Mutating a minibinder against an NlpC/P60 domain protein

The target is an NlpC/P60 domain-containing protein from Sphingomonadales.

Target sequence: MSGDRIAAAAADLIGARFKLNGRDPQTGLDCVGVVLAALAVTGRTAPPLPPYSMRRTQLTPFDRLATGQGLRAVDGRSEAGDVLVFRTGPAQWHAAIALPCGQIVHAHAALRRVVGSPVPPDWTIVRHWRL

Starting binder sequence: DLEEEKRELWAFMEFLEDIIKREGIDPKVAKEYLEVLKEMKKELKETDDEDELDELFYIAFQMYITLRRIIARQQ

Predicted structure:
């Protein structure tokens, strides 16, 4: 099942270095990099993304990423392997991979590494994608 | 001016250390962020690369935002 494979791949990224615009687990990942690396286990390849444009506070590039990877929008409870996009502040967006039991994997810039954690209570889901 | 930017980022990182020490953050969490700041200070002293400086500034700003949220949740 695709979701379980995606979640397992994401969990394997925990401990990888944070790197702004990073797409390679060996040199570092940002939040988009985590999502792309996890989806890669399903045979998907990372599209060329403009570096730095993700800082421009637009949600559209996340939407193009998800649809370009063949994900569909879903409603309801998260399942392992779902791609979640959160609003984390004014014009601040963050992407993560859902794990079982309400956990997520994401690139934590302030800790400079990929972490697994509960969803912070002040983050709101603004996109919910599933393969 | 690169050296001016480095001095300003250094001062901001010292401000972040002060926040961590003063605001009653859980000691395990505080230790993690202080270790990141120690690493960043070493990189800042050694770098002449504007892209590295931009990344360090980005990380420090994200740390400030994160620390404010942690503090708000603990109070």

Every structure and binding outcome here is a computer prediction, not a measurement.

The first design makes the binder mutations E43Y and R73Y, which are predicted to be strongly unfavorable for binding. Originally, E43 forms salt bridges with target R17 and R112, and R73 rests against target P121. The variant cannot be placed reliably. Losing an acid beside two arginines is a plausible cause, though either mutation could contribute.

Again from the starting binder, Y33I with E39W is predicted to be very harmful to binding. Y33 lies against target H108, A110 and L111, while E39 pairs with target R17 and R112. No dependable complex emerges, perhaps because a broad ring and a complementary charge disappear together.

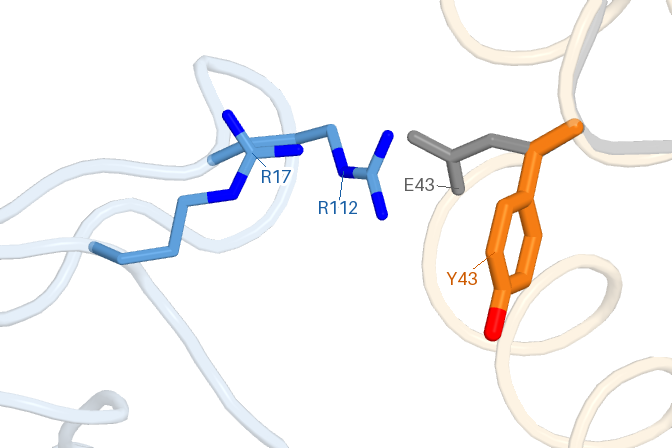
Binder E43Y overlaid on the earlier pose near target R17 and R112, with the old side chain gray, the new one orange and target residues blue. Here and below, any dashes link polar atoms that lie close in one sampled model; only those that persist from model to model count as bonds in the text.



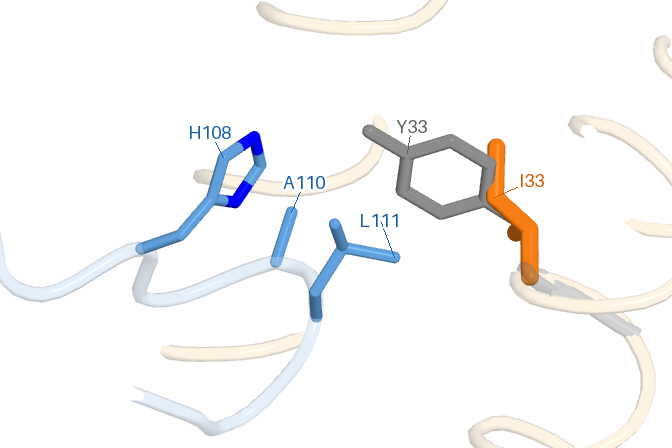
Binder Y33I overlaid on the earlier pose beside target H108, A110 and L111.

Compared with the starting binder, the F61E variant is predicted to bind tighter. The phenylalanine only grazes target Q92, whereas glutamate forms a salt bridge with target R55. A polar side chain probably suits these surroundings better than an underused ring. F61E is carried forward.

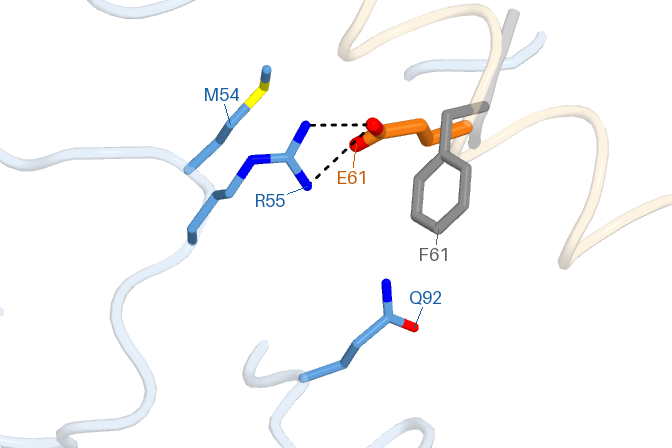
Binder F61E with target M54, R55 and Q92.

E61Q with R69E is computed to be neutral, and neither is kept. Binder position 61 loses its bridge to target R55, and position 69 loses both its bridge to target D122 and its hydrogen bond to the backbone of target T88. Binder E55 gains a hydrogen bond to the backbone of target L20. Either that compensates, or the lost links matter little.

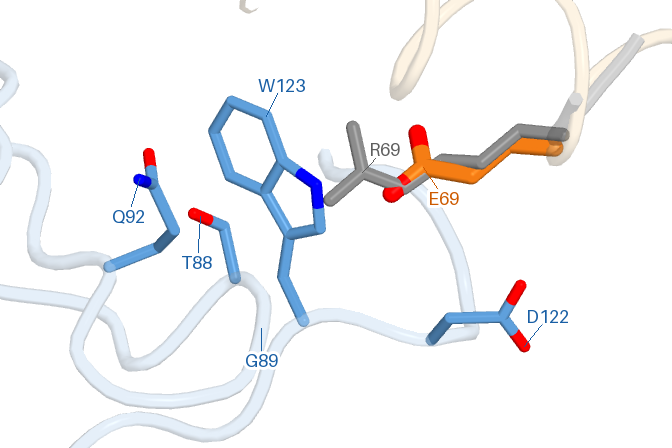
Binder R69E with target T88, D122 and W123.

For binding to the target, I59L is predicted to be harmful, so isoleucine stays. Leucine still meets target F18 and R112 and adds A109. Among other shifts, however, binder M63 leaves target A110, and binder E55 trades packing against target L20 for a backbone hydrogen bond. The different branching may disturb the surrounding fit.

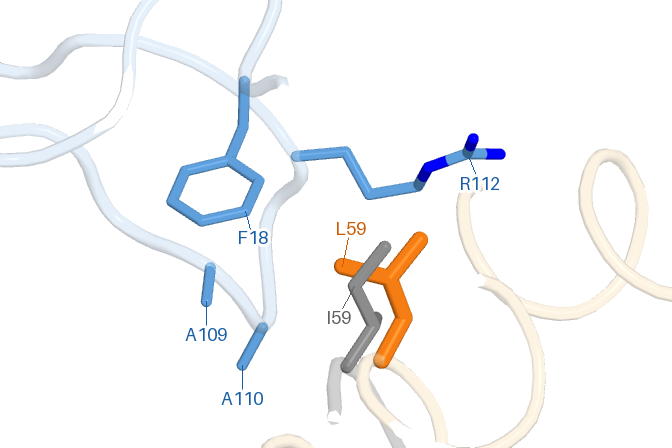
Binder I59L with target F18, A109 and R112.

Against the best design so far, the variant with M40A and I65S is predicted to bind more weakly. Alanine hardly reaches target R112, which methionine leaned on, while position 65 only brushes target Q92 either way. Binder E55 gains a bridge to target R112, but binder E39 loses its own, and binder I59 leaves target F18. The methionine may help organize this region.

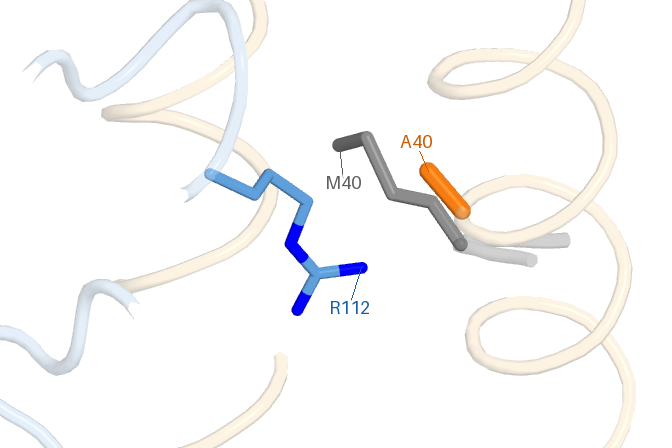
Binder M40A beside target R112.

Together, E32L, M63I and R69S are predicted to be neutral and are not adopted. The salt bridges from binder E32 to target R113 and from binder R69 to target D122 vanish, while I63 keeps the contact with target A110. Both bridges seem dispensable here, although new contacts from binder E55 and Q62 may offset their loss.

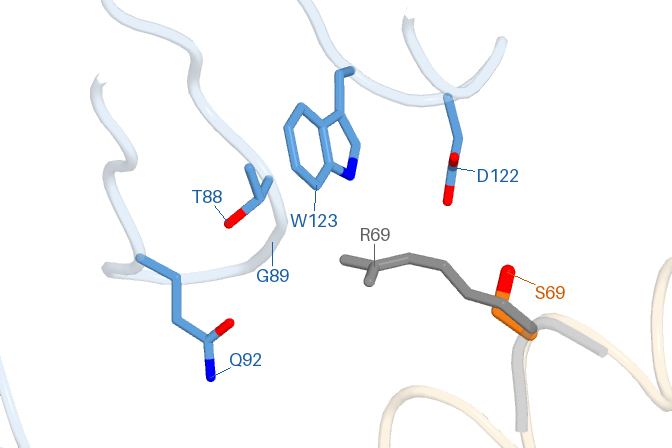
Binder R69S with target T88, D122 and W123.

For modelled binding, E55L is very harmful. Glutamate sits against target L20, but leucine only skims target F18 and L20. A hydrophobic neighbor does not guarantee that a hydrophobic replacement fits, and with target K19 and R112 nearby, the negative charge probably matters.

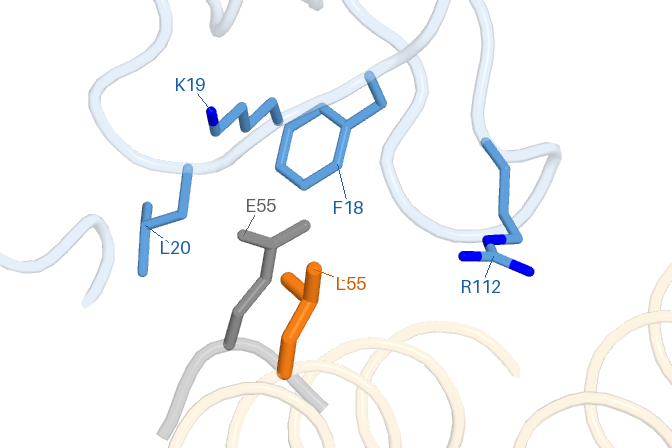
Binder E55L with target F18, K19, L20 and R112.

The variant with I59M, E61S and T66Y is predicted to bind far more weakly than the best design so far. Beforehand, I59 nestles against target F18 and R112, E61 pairs with target R55, and T66 lightly touches target H108 and A110. Reshaping position 59 or crowding position 66 could be responsible, but the new pose is too uncertain to tell.

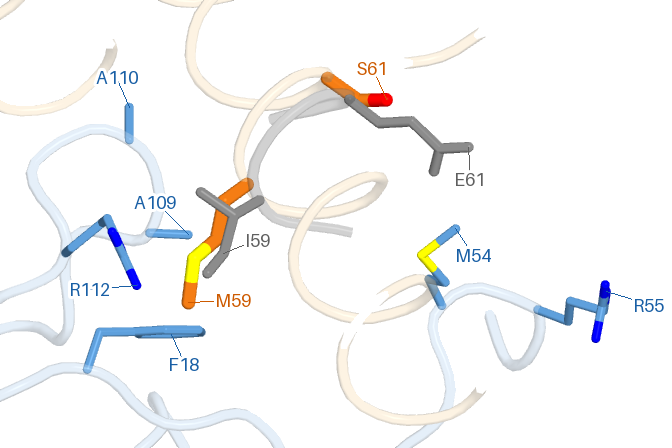
Binder I59M and E61S with target F18, R55 and R112.

M40W with T66M is predicted to be strongly unfavorable and yields no trustworthy pose. Both mutations add bulk, one where M40 meets target R112 and the other beside target H108 and A110. There may be too little room at one or both sites.

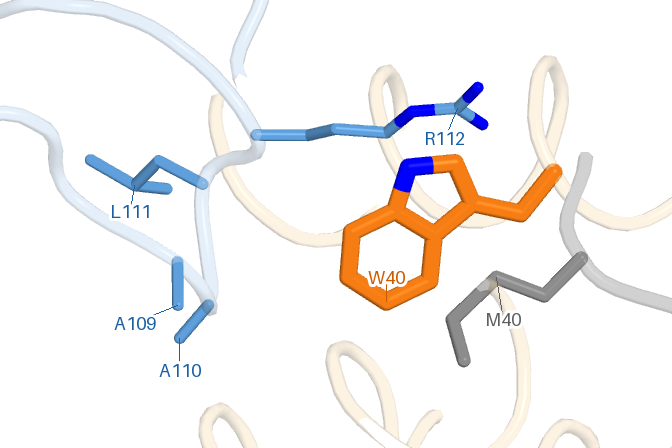
Binder M40W with target A110, L111 and R112.

For binding to the target, E52K with D54E is predicted to be beneficial, and both are carried forward. Neither original residue has a lasting target contact. The longer E54 now reaches target L20, and binder E55 gains a hydrogen bond to that leucine's backbone and a salt bridge with target R112. These gains may outweigh placing the binder's positive K52 near the same arginine.

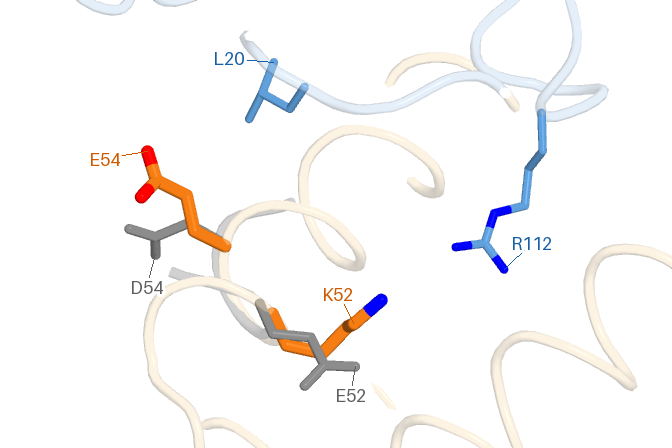
Binder D54E and E52K with target L20 and R112.

Next to this updated design, the variant with I59K and R73L is expected to bind far more weakly, and its placement is unresolved. Lysine puts a positive charge where isoleucine lay against target F18 and R112, a likely mismatch. R73L also removes a salt bridge to target D122, so the blame cannot be assigned cleanly.

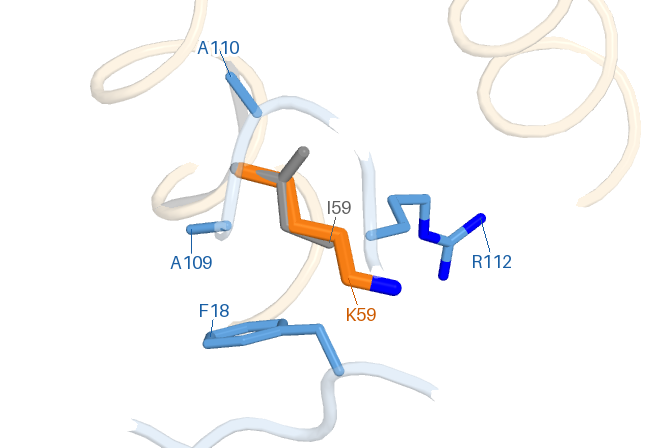
Binder I59K overlaid on the earlier pose near target F18 and R112.

R69E alone is predicted to be neutral, and arginine stays. The hydrogen bond to target T88 is lost, and the bridge to target D122 gives way to two neighboring negative charges. Tolerating this reversal suggests that position 69 contributes little here.

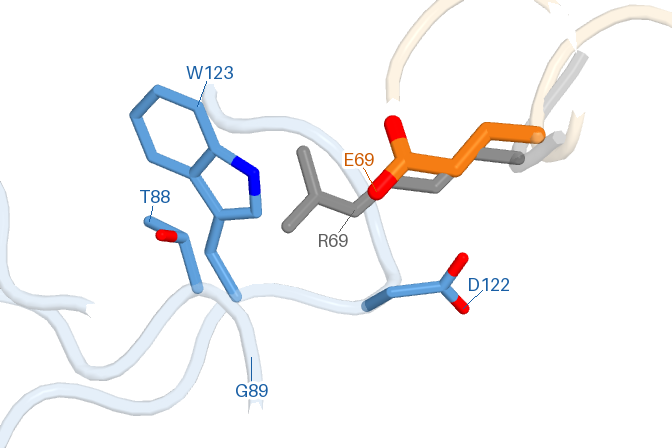
Binder R69E with target T88, G89, D122 and W123.

For computed binding, Y58F is inconsequential and is not kept. Phenylalanine preserves the contacts with target F18, L20, M54 and A109 and adds one with target R55. The ring appears to do the work without needing the hydroxyl.

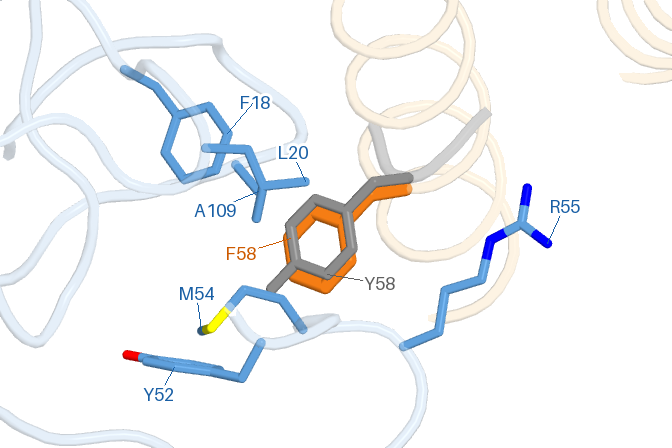
Binder Y58F with target F18, L20, M54, R55 and A109.

The E43R variant is predicted to bind far more weakly than the best design so far, with no reliable bound arrangement. An acid paired with target R112 becomes a positive residue that probably repels it and nearby target R17. This single mutation supports the earlier suspicion that E43 is important.

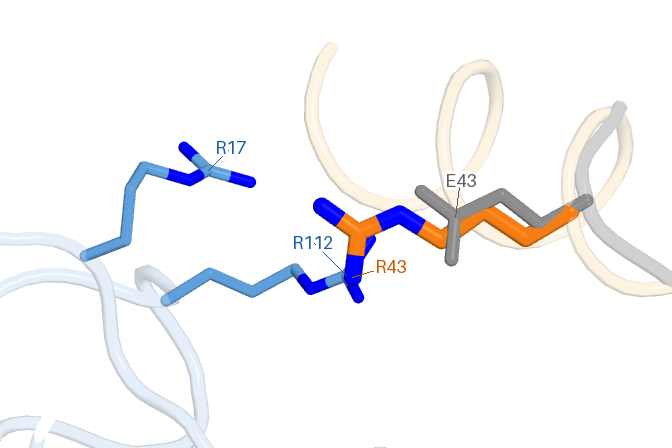
Binder E43R overlaid on the earlier pose near target R17 and R112.

Y33F, V36I and T66V together are predicted to be favorable, and all are carried forward. Their target partners are unchanged: A110 and L111 for position 33, L111 and R112 for 36, and faint contact with H108 and A110 for 66. Binder E61 loses its bridge to target R55, and binder M63 loosens from target A110. The contacts do not explain the gain, though greater hydrophobicity may suit this patch.

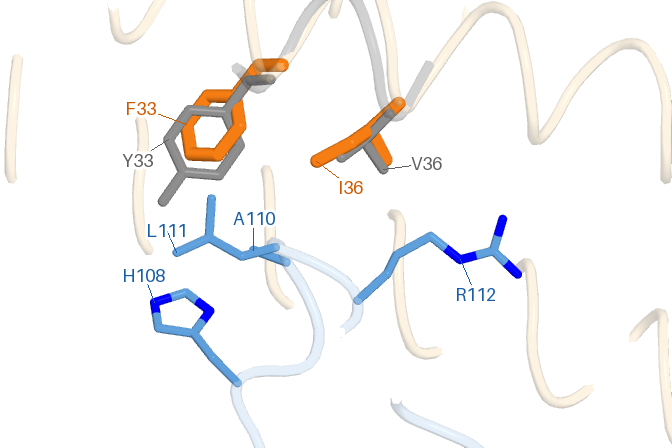
Binder V36I and Y33F with target H108, A110, L111 and R112.

For binding to the target, E32L with M63I and R69K is predicted to be very harmful. L32 still touches target L111 but loses the bridge to target R113, I63 settles against target A110, and K69 keeps the bridge to target D122. The lost bridge is an incomplete explanation, since E32L and M63I were tolerated alongside R69S. The changed background or the lysine may make the difference.

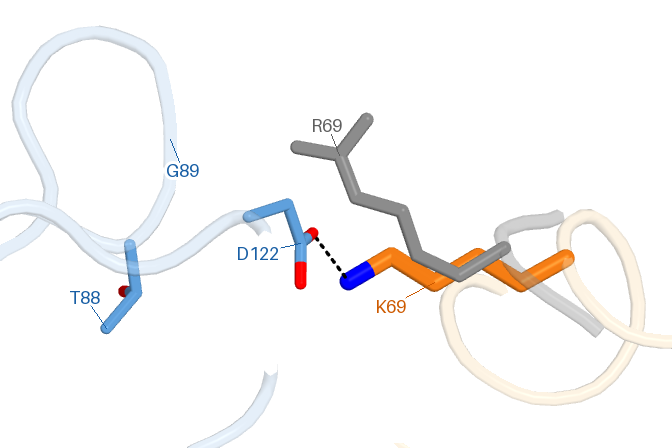
Binder R69K with target T88, G89 and D122.

The best design overall carries Y33F, V36I, E52K, D54E, F61E and T66V, and is predicted to bind far better than the start.

Final binder sequence: DLEEEKRELWAFMEFLEDIIKREGIDPKVAKEFLEILKEMKKELKETDDEDKLEELFYIAEQMYIVLRRIIARQQ

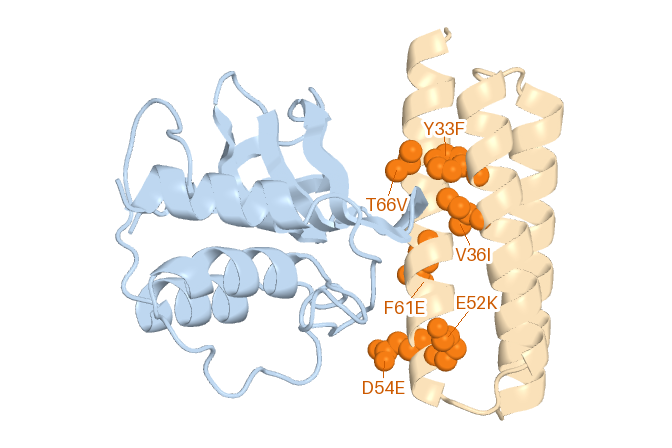
The final complex, with the target pale blue, the binder pale orange and side chains that differ from the start as orange spheres.

The predictions favor a binder whose second and third helices combine acids with snug hydrophobic packing. Binder E39 and E43 face target R17 and R112, while binder E55 links target R112 to the backbone of target L20. Single mutations support E43 and E55 most directly. Binder F33 and I36 cover target A110, L111 and R112, isoleucine at 59 fits against target F18 and R112, and either tyrosine or phenylalanine serves at 58. A polar residue suits binder position 61, E54 adds contact with target L20, and E32 is prudent to retain opposite target R113. Binder position 69 appears more forgiving.

The predictions argue against removing or reversing the central acids and against replacing binder I59. Less certainly, because those mutations came in combinations, they also discourage resizing binder M40 or putting a bulky side chain at position 66.